# Antibody design against an archaeal glutaredoxin domain-containing protein

The target, a glutaredoxin domain-containing protein from Archaea: MDVTIYTKKDCDRCKAMKEFLNKYDISYTEKDIMNPEVGSELVKNDYITEHFCDENECIVITPVINIDGKWMYKEFFGINGFAEYRAKRFFNIG

The starting antibody Fv, numbered sequentially along each chain: VH: EVQLQQSGPELVKPGASVKISCKASGYTFTAPAMNWVKQSHGKNLEWIGLINPKKGKTRYNQKFKGKATLTVDKSSRTAYMELLSLTSEDSAVYYCARTQFVSPALEVWGAGTTVTVSS VL: DIQMTQTTSSLSASLGDRVTISCRASQDIRSNLHWYQQKPDGTVNLLIFYTDNLQSGVPSRFSGSGSGTDYSLTISNLEQEDIATYFCQQNYGYLKTFGGGTKLEIK

A model of the two together, with the target as the first chain:
């Protein structure tokens, strides 16, 4: 399972996701969106600009998550932010 | 390369209106918001507002509500700003500028459109 | 509304100098501070975003620092092409606001 997360500093949702992945020993690659090359990569992807940005300015909503080439959101986040029960279900954790 | 091409200078009379264009090129249509900025007397910069190109949702500086109207034409990748009931105080250079995807900073700027309101 | 103040409206420096331009916010803006360069021909470039992140293509002699209400742009090894007016801008509040600008001239 190839997990990549795109994060930024001072991101509570990013912190919650990383804490979960670390707690259950799930390996991941972390990319900082403040790196211009990383940001450049994401803005060119129509799926990301359609689904992973705010409605006012289309500023990216972090974390952006890719697992085995698929972009993931609702598997980990709900109306109140990080949803641990959804993450446990996705990773099949009892 | 990403470019914002603005319409040419405008010489208009008081009480008229003017519509300025900003054509985007070099990126996909799903780009971040288009902002408009007024520069008076070659110095002071004021943010007028922004429009989300996909949703058409706008946000305005209260100072410019009733003065400026922001629209987009998705098919031509062009943002517009209309200025109403022009006075000499509206004489300025007007910039369009696109929000950066990773921050609210204004990443790409047009060359500006000079509006001159004269009697 | 958050006011941005650049108390130095103009400054002169020599080629090769290190210059620092200051910007103060009327309240804590949580590092939501950006710097722009406006060349004499009117061209505007983003230099620094979120206090200290260098925009792609901007020379490394530009750097930013600060926190809370106090922020700075530093230009090392001043070059002729750095003749410009420099503006700070905040995006912490609903309203995006700019400093009054600092015009840099080379002696």
């Amino acid at each position: 399972m190839d997990v990549t997360i795109y994060t930024k500093k001072d991101c509570d949702r990013c912190k919650a996701m990383k804490e979960f992945l670390n707690k259950y020993d799930i390996s991941y690659t972390e990319k900082d969106i403040m790196n211009p090359e990383v940001g450049s990569e994401l803005v060119k992807n129509d799926y990301i600009t359609e689904h992973f940005c705010d409605e006012n300015e289309c500023i990216v909503i972090t974390p952006v998550i890719n697992i085995d080439g698929k972009w993931m959101y609702k598997e980990f986040f709900g109306i109140n932010g990080f949803a641990e029960y959804r993450a446990k279900r996705f990773f099949n954790i009892g | 390369e990403v470019q914002l091409q603005q319409s040419g200078p405008e010489l208009v009379k008081p009480g008229a209106s003017v519509k300025i264009s900003c054509k985007a090129s070099g990126y996909t249509f799903t780009a971040p918001a288009m902002n408009w900025v007024k520069q008076s007397h070659g110095k002071n910069l004021e943010w007028i507002g922004l429009i989300n190109p996909k949703k058409g949702k706008t946000r305005y500086n209260q100072k410019f509500k009733g003065k400026a109207t922001l629209t987009v034409d998705k098919s031509s990748r062009t943002a517009y700003m209309e200025l109403l009931s022009l006075t000499s105080e509206d004489s300025a250079v007007y910039y369009c500028a696109r929000t950066q995807f990773v921050s609210p900073a204004l990443e790409v700027w047009g060359a500006g459109t000079t509006v001159t309101v004269s009697s | 509304d958050i006011q941005m103040t650049q108390t130095t409206s103009s400054l002169s420096a020599s080629l090769g100098d290190r210059v620092t331009i200051s910007c103060r916010a009327s309240q804590d803006i949580r590092s939501n501070l950006h710097w722009y360069q406006q060349k004499p021909d009117g061209t505007v470039n983003l230099l620094i975003f979120y206090t200290d992140n260098l925009q792609s293509g901007v020379p490394s002699r530009f750097s930013g620092s600060g926190s809370g209400t106090d922020y700075s742009l530093t230009i090392s090894n001043l070059e002729q092409e750095d003749i410009a007016t420099y503006f700070c801008q905040q995006n912490y509040g609903y309203l995006k606001t700019f400093g009054g600008g600092t015009k840099l001239e080379i002696k």

Every structure and outcome here was predicted, and none came from a binding experiment.

## Step 1

We began with heavy F101Y and light S56Y, which scored below the parent, our starting design. Heavy F101, in CDR-H3, had nestled among target L42, V43, I48, T49, C53, C58 and V60. The pose shifted, and the tyrosine lay against target G39, S40 and V43 instead. Light Y56 made broader contact, but that largely hydrophobic pocket may have had no place for a hydroxyl.

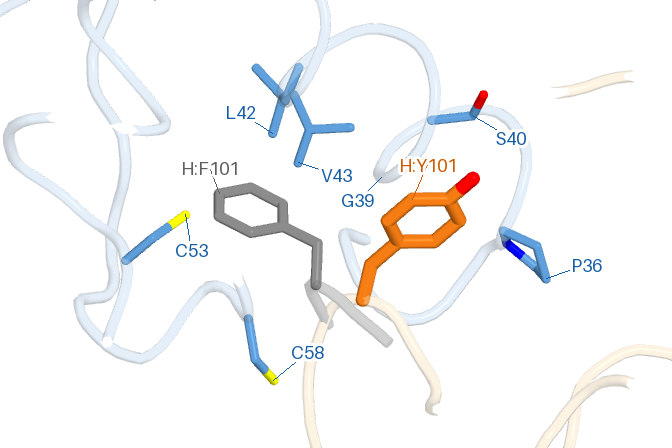
Heavy F101Y near target L42, V43, C53 and C58, with the old side chain gray, the new one orange and the target blue. The close-ups each come from a single predicted structure, whose polar contacts are dashed; the text counts only contacts that most of the models share.

## Step 2

Light F49L, Y50N and L54Y sharply reduced predicted binding. Light F49 and Y50 had both rested on target M34. The leucine still did, but the asparagine only grazed it, and heavy T99 lost its hydrogen bond to target E57. Methionine packs well against aromatic rings, so removing both may have been costly.

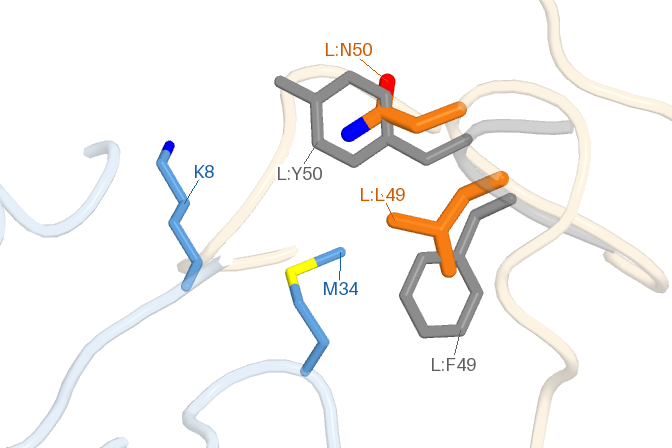
Light Y50N and F49L with target K8 and M34.

## Step 3

With light F49R, S56H and N91E, the design scored far below the parent. The arginine still reached target M34, and the histidine touched target N35 and P36. The glutamate found no steady partner, while heavy T99 again let go of target E57. A charge beside the nonpolar methionine was one plausible liability.

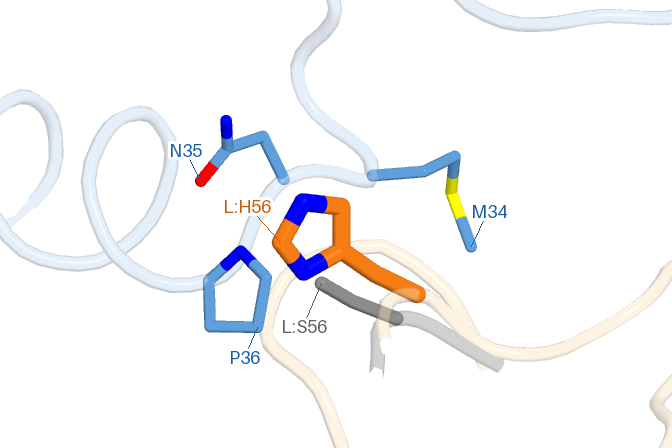
Light S56H near target M34, N35 and P36, with the old binder laid onto the new pose.

## Step 4

Next came heavy P104Y and light S56Y, and predicted binding was reduced. Heavy P104 had sat against target I59, and the tyrosine reached E57 as well. However, heavy T99 lost target I59 and heavy F101 lost target L42, suggesting that the added bulk displaced neighbors in CDR-H3.

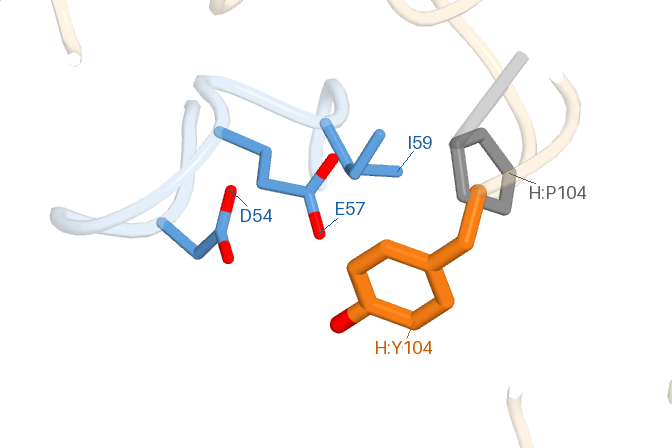
Heavy P104Y with target D54, E57 and I59.

## Step 5

Heavy P104N, together with light Y50V and S56T, scored well below the parent. The asparagine traded packing on target I59 for a hydrogen bond to E57, while heavy A33 lost its backbone bond to that same glutamate. The valine still met target M34, though without a ring. The new polar contact apparently could not repay these losses.

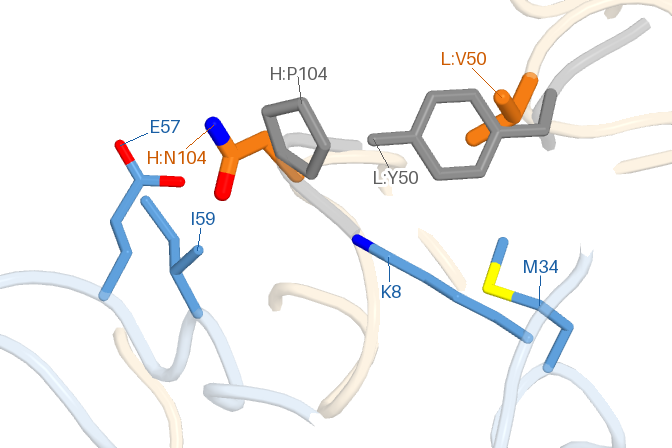
Heavy P104N and light Y50V with target K8, M34, E57 and I59.

## Step 6

Predicted binding fell steeply with heavy T30K, heavy F101R and light Y50L. The lysine made no steady contact, and the leucine stayed on target M34. The arginine kept the backbone hydrogen bond to target V60 but packed only against V43. Vacating most of the pocket was the likeliest cost.

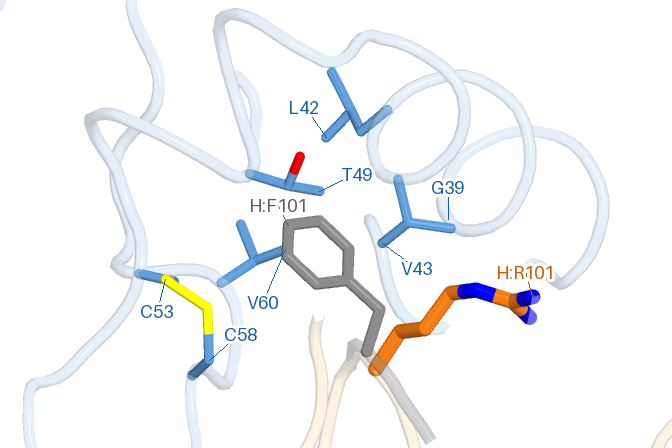
Heavy F101R with target L42, V43, T49, C53, C58 and V60.

## Step 7

The combination of heavy A33S, heavy N52G and light N53K scored far below the parent. The serine and lysine preserved their predecessors' contacts. Glycine, though, could not replace the hydrogen bond from heavy N52 to the backbone of target E55, and heavy T99 lost target E57 and I59. The hold on this acidic loop seemed to have loosened.

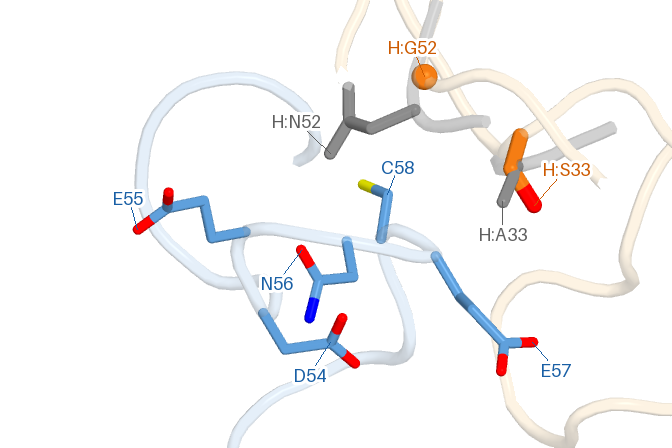
Heavy A33S and N52G beside the target loop from D54 to C58.

## Step 8

Heavy S103A with light F49W and K96Y greatly reduced predicted binding. The complex could not be placed with confidence, so we had no new contacts to interpret. Tyrosine could not have supplied the salt bridge from light K96 to target E57, but that explanation remained a guess.

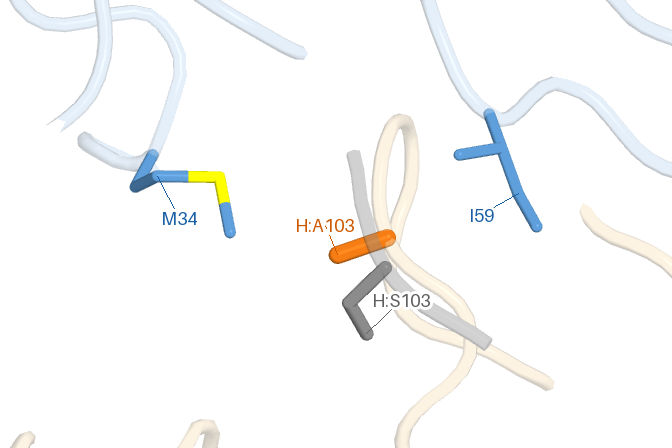
Heavy S103A with target M34 and I59.

## Step 9

Heavy T28K, A31V and E107D improved predicted binding, and this design became the parent. In CDR-H1, the lysine turned a hydrogen bond with target D46 into a salt bridge. The valine packed against target T49, where alanine had made no steady contact. Heavy position 107 had no steady partner either way. Charge pairing and extra packing could both have helped.

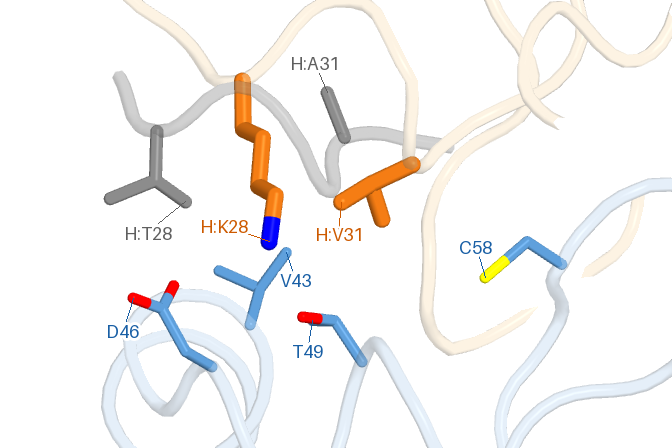
Heavy A31V and T28K with target V43, D46, T49 and C58.

## Step 10

Heavy K55N and light T51A left predicted binding essentially unchanged, so we kept the parent. Unlike the lysine, the asparagine hydrogen-bonded to the backbone of target E55. Light position 51 made no steady contact before or after. An added hydrogen bond did not guarantee a gain.

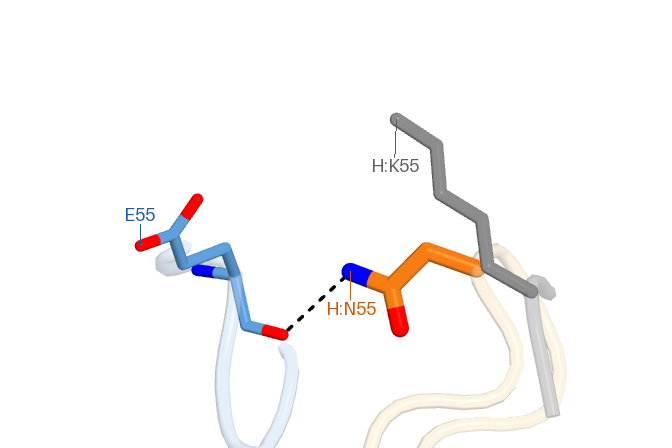
Heavy K55N with target E55.

## Step 11

The design carrying heavy K28R and P104F scored below the parent. Arginine preserved the salt bridge to target D46. Phenylalanine covered target E57 and I59, but heavy A33 lost its backbone bond to E57. As in step 4, a ring here may have crowded the loop.

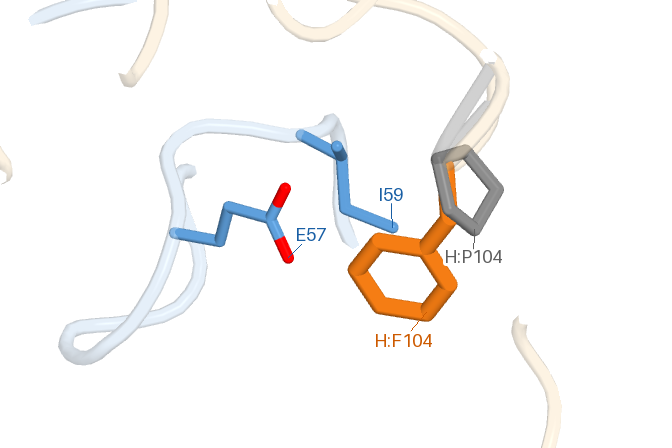
Heavy P104F with target E57 and I59.

## Step 12

Heavy V31P, T99D and F101Y reduced predicted binding. The pose moved: the proline met target E57 rather than T49, the tyrosine left most of the pocket, and heavy K28 lost target D46. The aspartate gave up the threonine's contacts with target E57 and I59, perhaps because it was repelled by the glutamate.

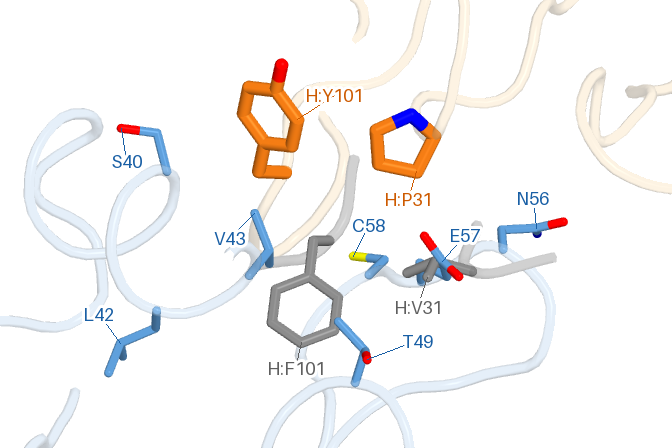
Heavy F101Y and V31P with target S40, L42, V43, T49, E57 and C58.

## Step 13

With heavy P32H and light N32E and G93S, the design scored above the parent and replaced it. The histidine, like the proline, only brushed the target, and neither light-chain mutation made steady contact. Heavy R59 even lost its salt bridge to target E57. The contacts did not explain this gain.

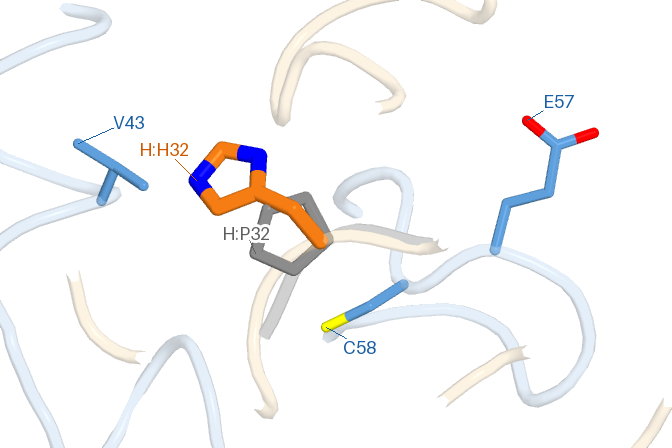
Heavy P32H with target V43, E57 and C58.

## Step 14

We then saw heavy F101R and S103T with light N53F, for which predicted binding was much reduced. The threonine and phenylalanine both packed on target M34. The arginine hydrogen-bonded to target T49 and the backbones of V43 and C58, but lost the packing on L42, I48 and V60. Polar bonds appeared a poor substitute for filling the pocket.

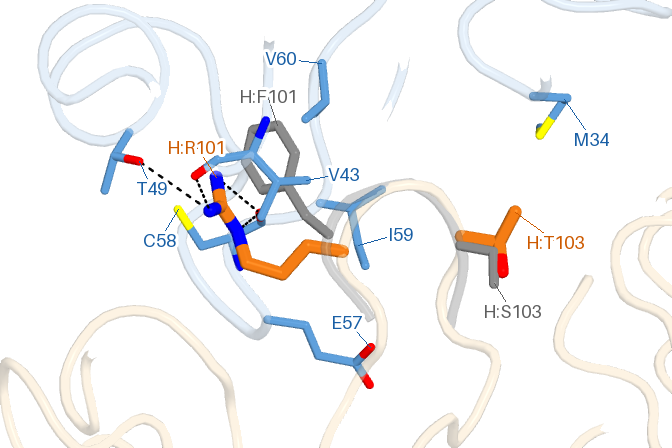
Heavy F101R and S103T with target M34, V43, T49, C58 and V60.

## Step 15

Heavy F101Y, this time with light F49D and Y50R, scored below the parent. The tyrosine again left most of the pocket, bonding to the backbones of target I33 and S40. Both light-chain positions lost target M34, and the arginine, although bonded to the backbone of target K9, sat near the positive K8. Lost packing and repulsion may each have contributed.

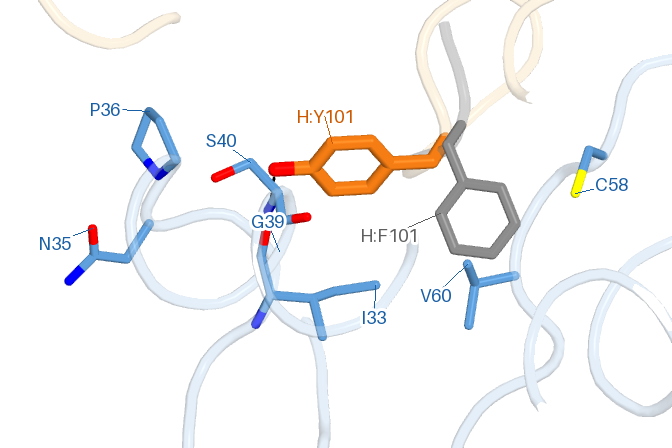
Heavy F101Y with target I33, G39, S40, C58 and V60.

## Step 16

Predicted binding was improved by heavy K55N and P104G, and both were kept. The asparagine again bonded to the backbone of target E55. Glycine made less contact with target I59 than proline had, but heavy V102 and S103 settled against target M34, and light R30 reached target D10. Since heavy K55N had brought no gain in step 10, extra room or flexibility in CDR-H3 was an attractive explanation, though the parent and accompanying mutation differed there.

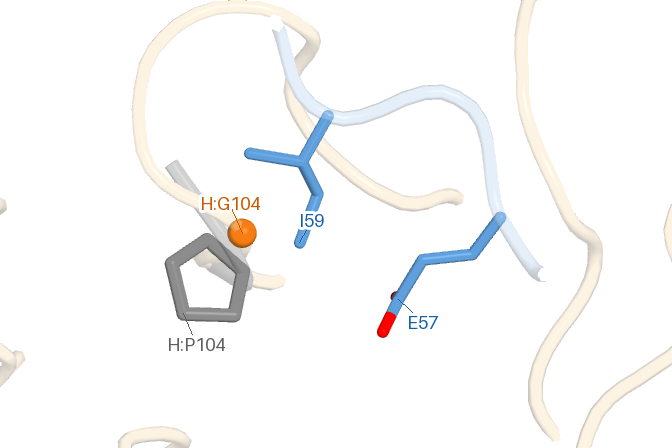
Heavy P104G with target E57 and I59.

## What the predictions favored

The best design came from step 16 and scored far above the start, with a confidently modelled interface. It carried heavy T28K, A31V, P32H, K55N, P104G and E107D, plus light N32E and G93S.

Its sequence: VH: EVQLQQSGPELVKPGASVKISCKASGYKFTVHAMNWVKQSHGKNLEWIGLINPKNGKTRYNQKFKGKATLTVDKSSRTAYMELLSLTSEDSAVYYCARTQFVSGALDVWGAGTTVTVSS VL: DIQMTQTTSSLSASLGDRVTISCRASQDIRSELHWYQQKPDGTVNLLIFYTDNLQSGVPSRFSGSGSGTDYSLTISNLEQEDIATYFCQQNYSYLKTFGGGTKLEIK

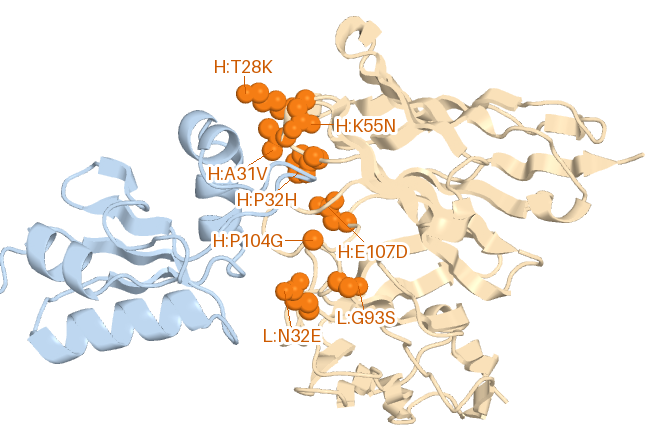
The final complex, with the target pale blue, the binder pale orange and side chains that differ from the start as orange spheres.

Mutations always came in groups, so the lessons for individual positions were inferences. The predictions favored phenylalanine at heavy 101, filling the pocket around target L42, V43, I48 and V60, and the aromatic light F49 and Y50 against target M34. Around the acidic loop, they favored keeping heavy N52 for the backbone of target E55, and heavy T99 and light K96 for target E57. They also favored lysine at heavy 28 opposite target D46, valine at heavy 31 against target T49, and glycine at heavy 104.

They disfavored tyrosine or arginine at heavy 101, rings or asparagine at heavy 104, acid at heavy 99, and stripping the aromatic cover from target M34.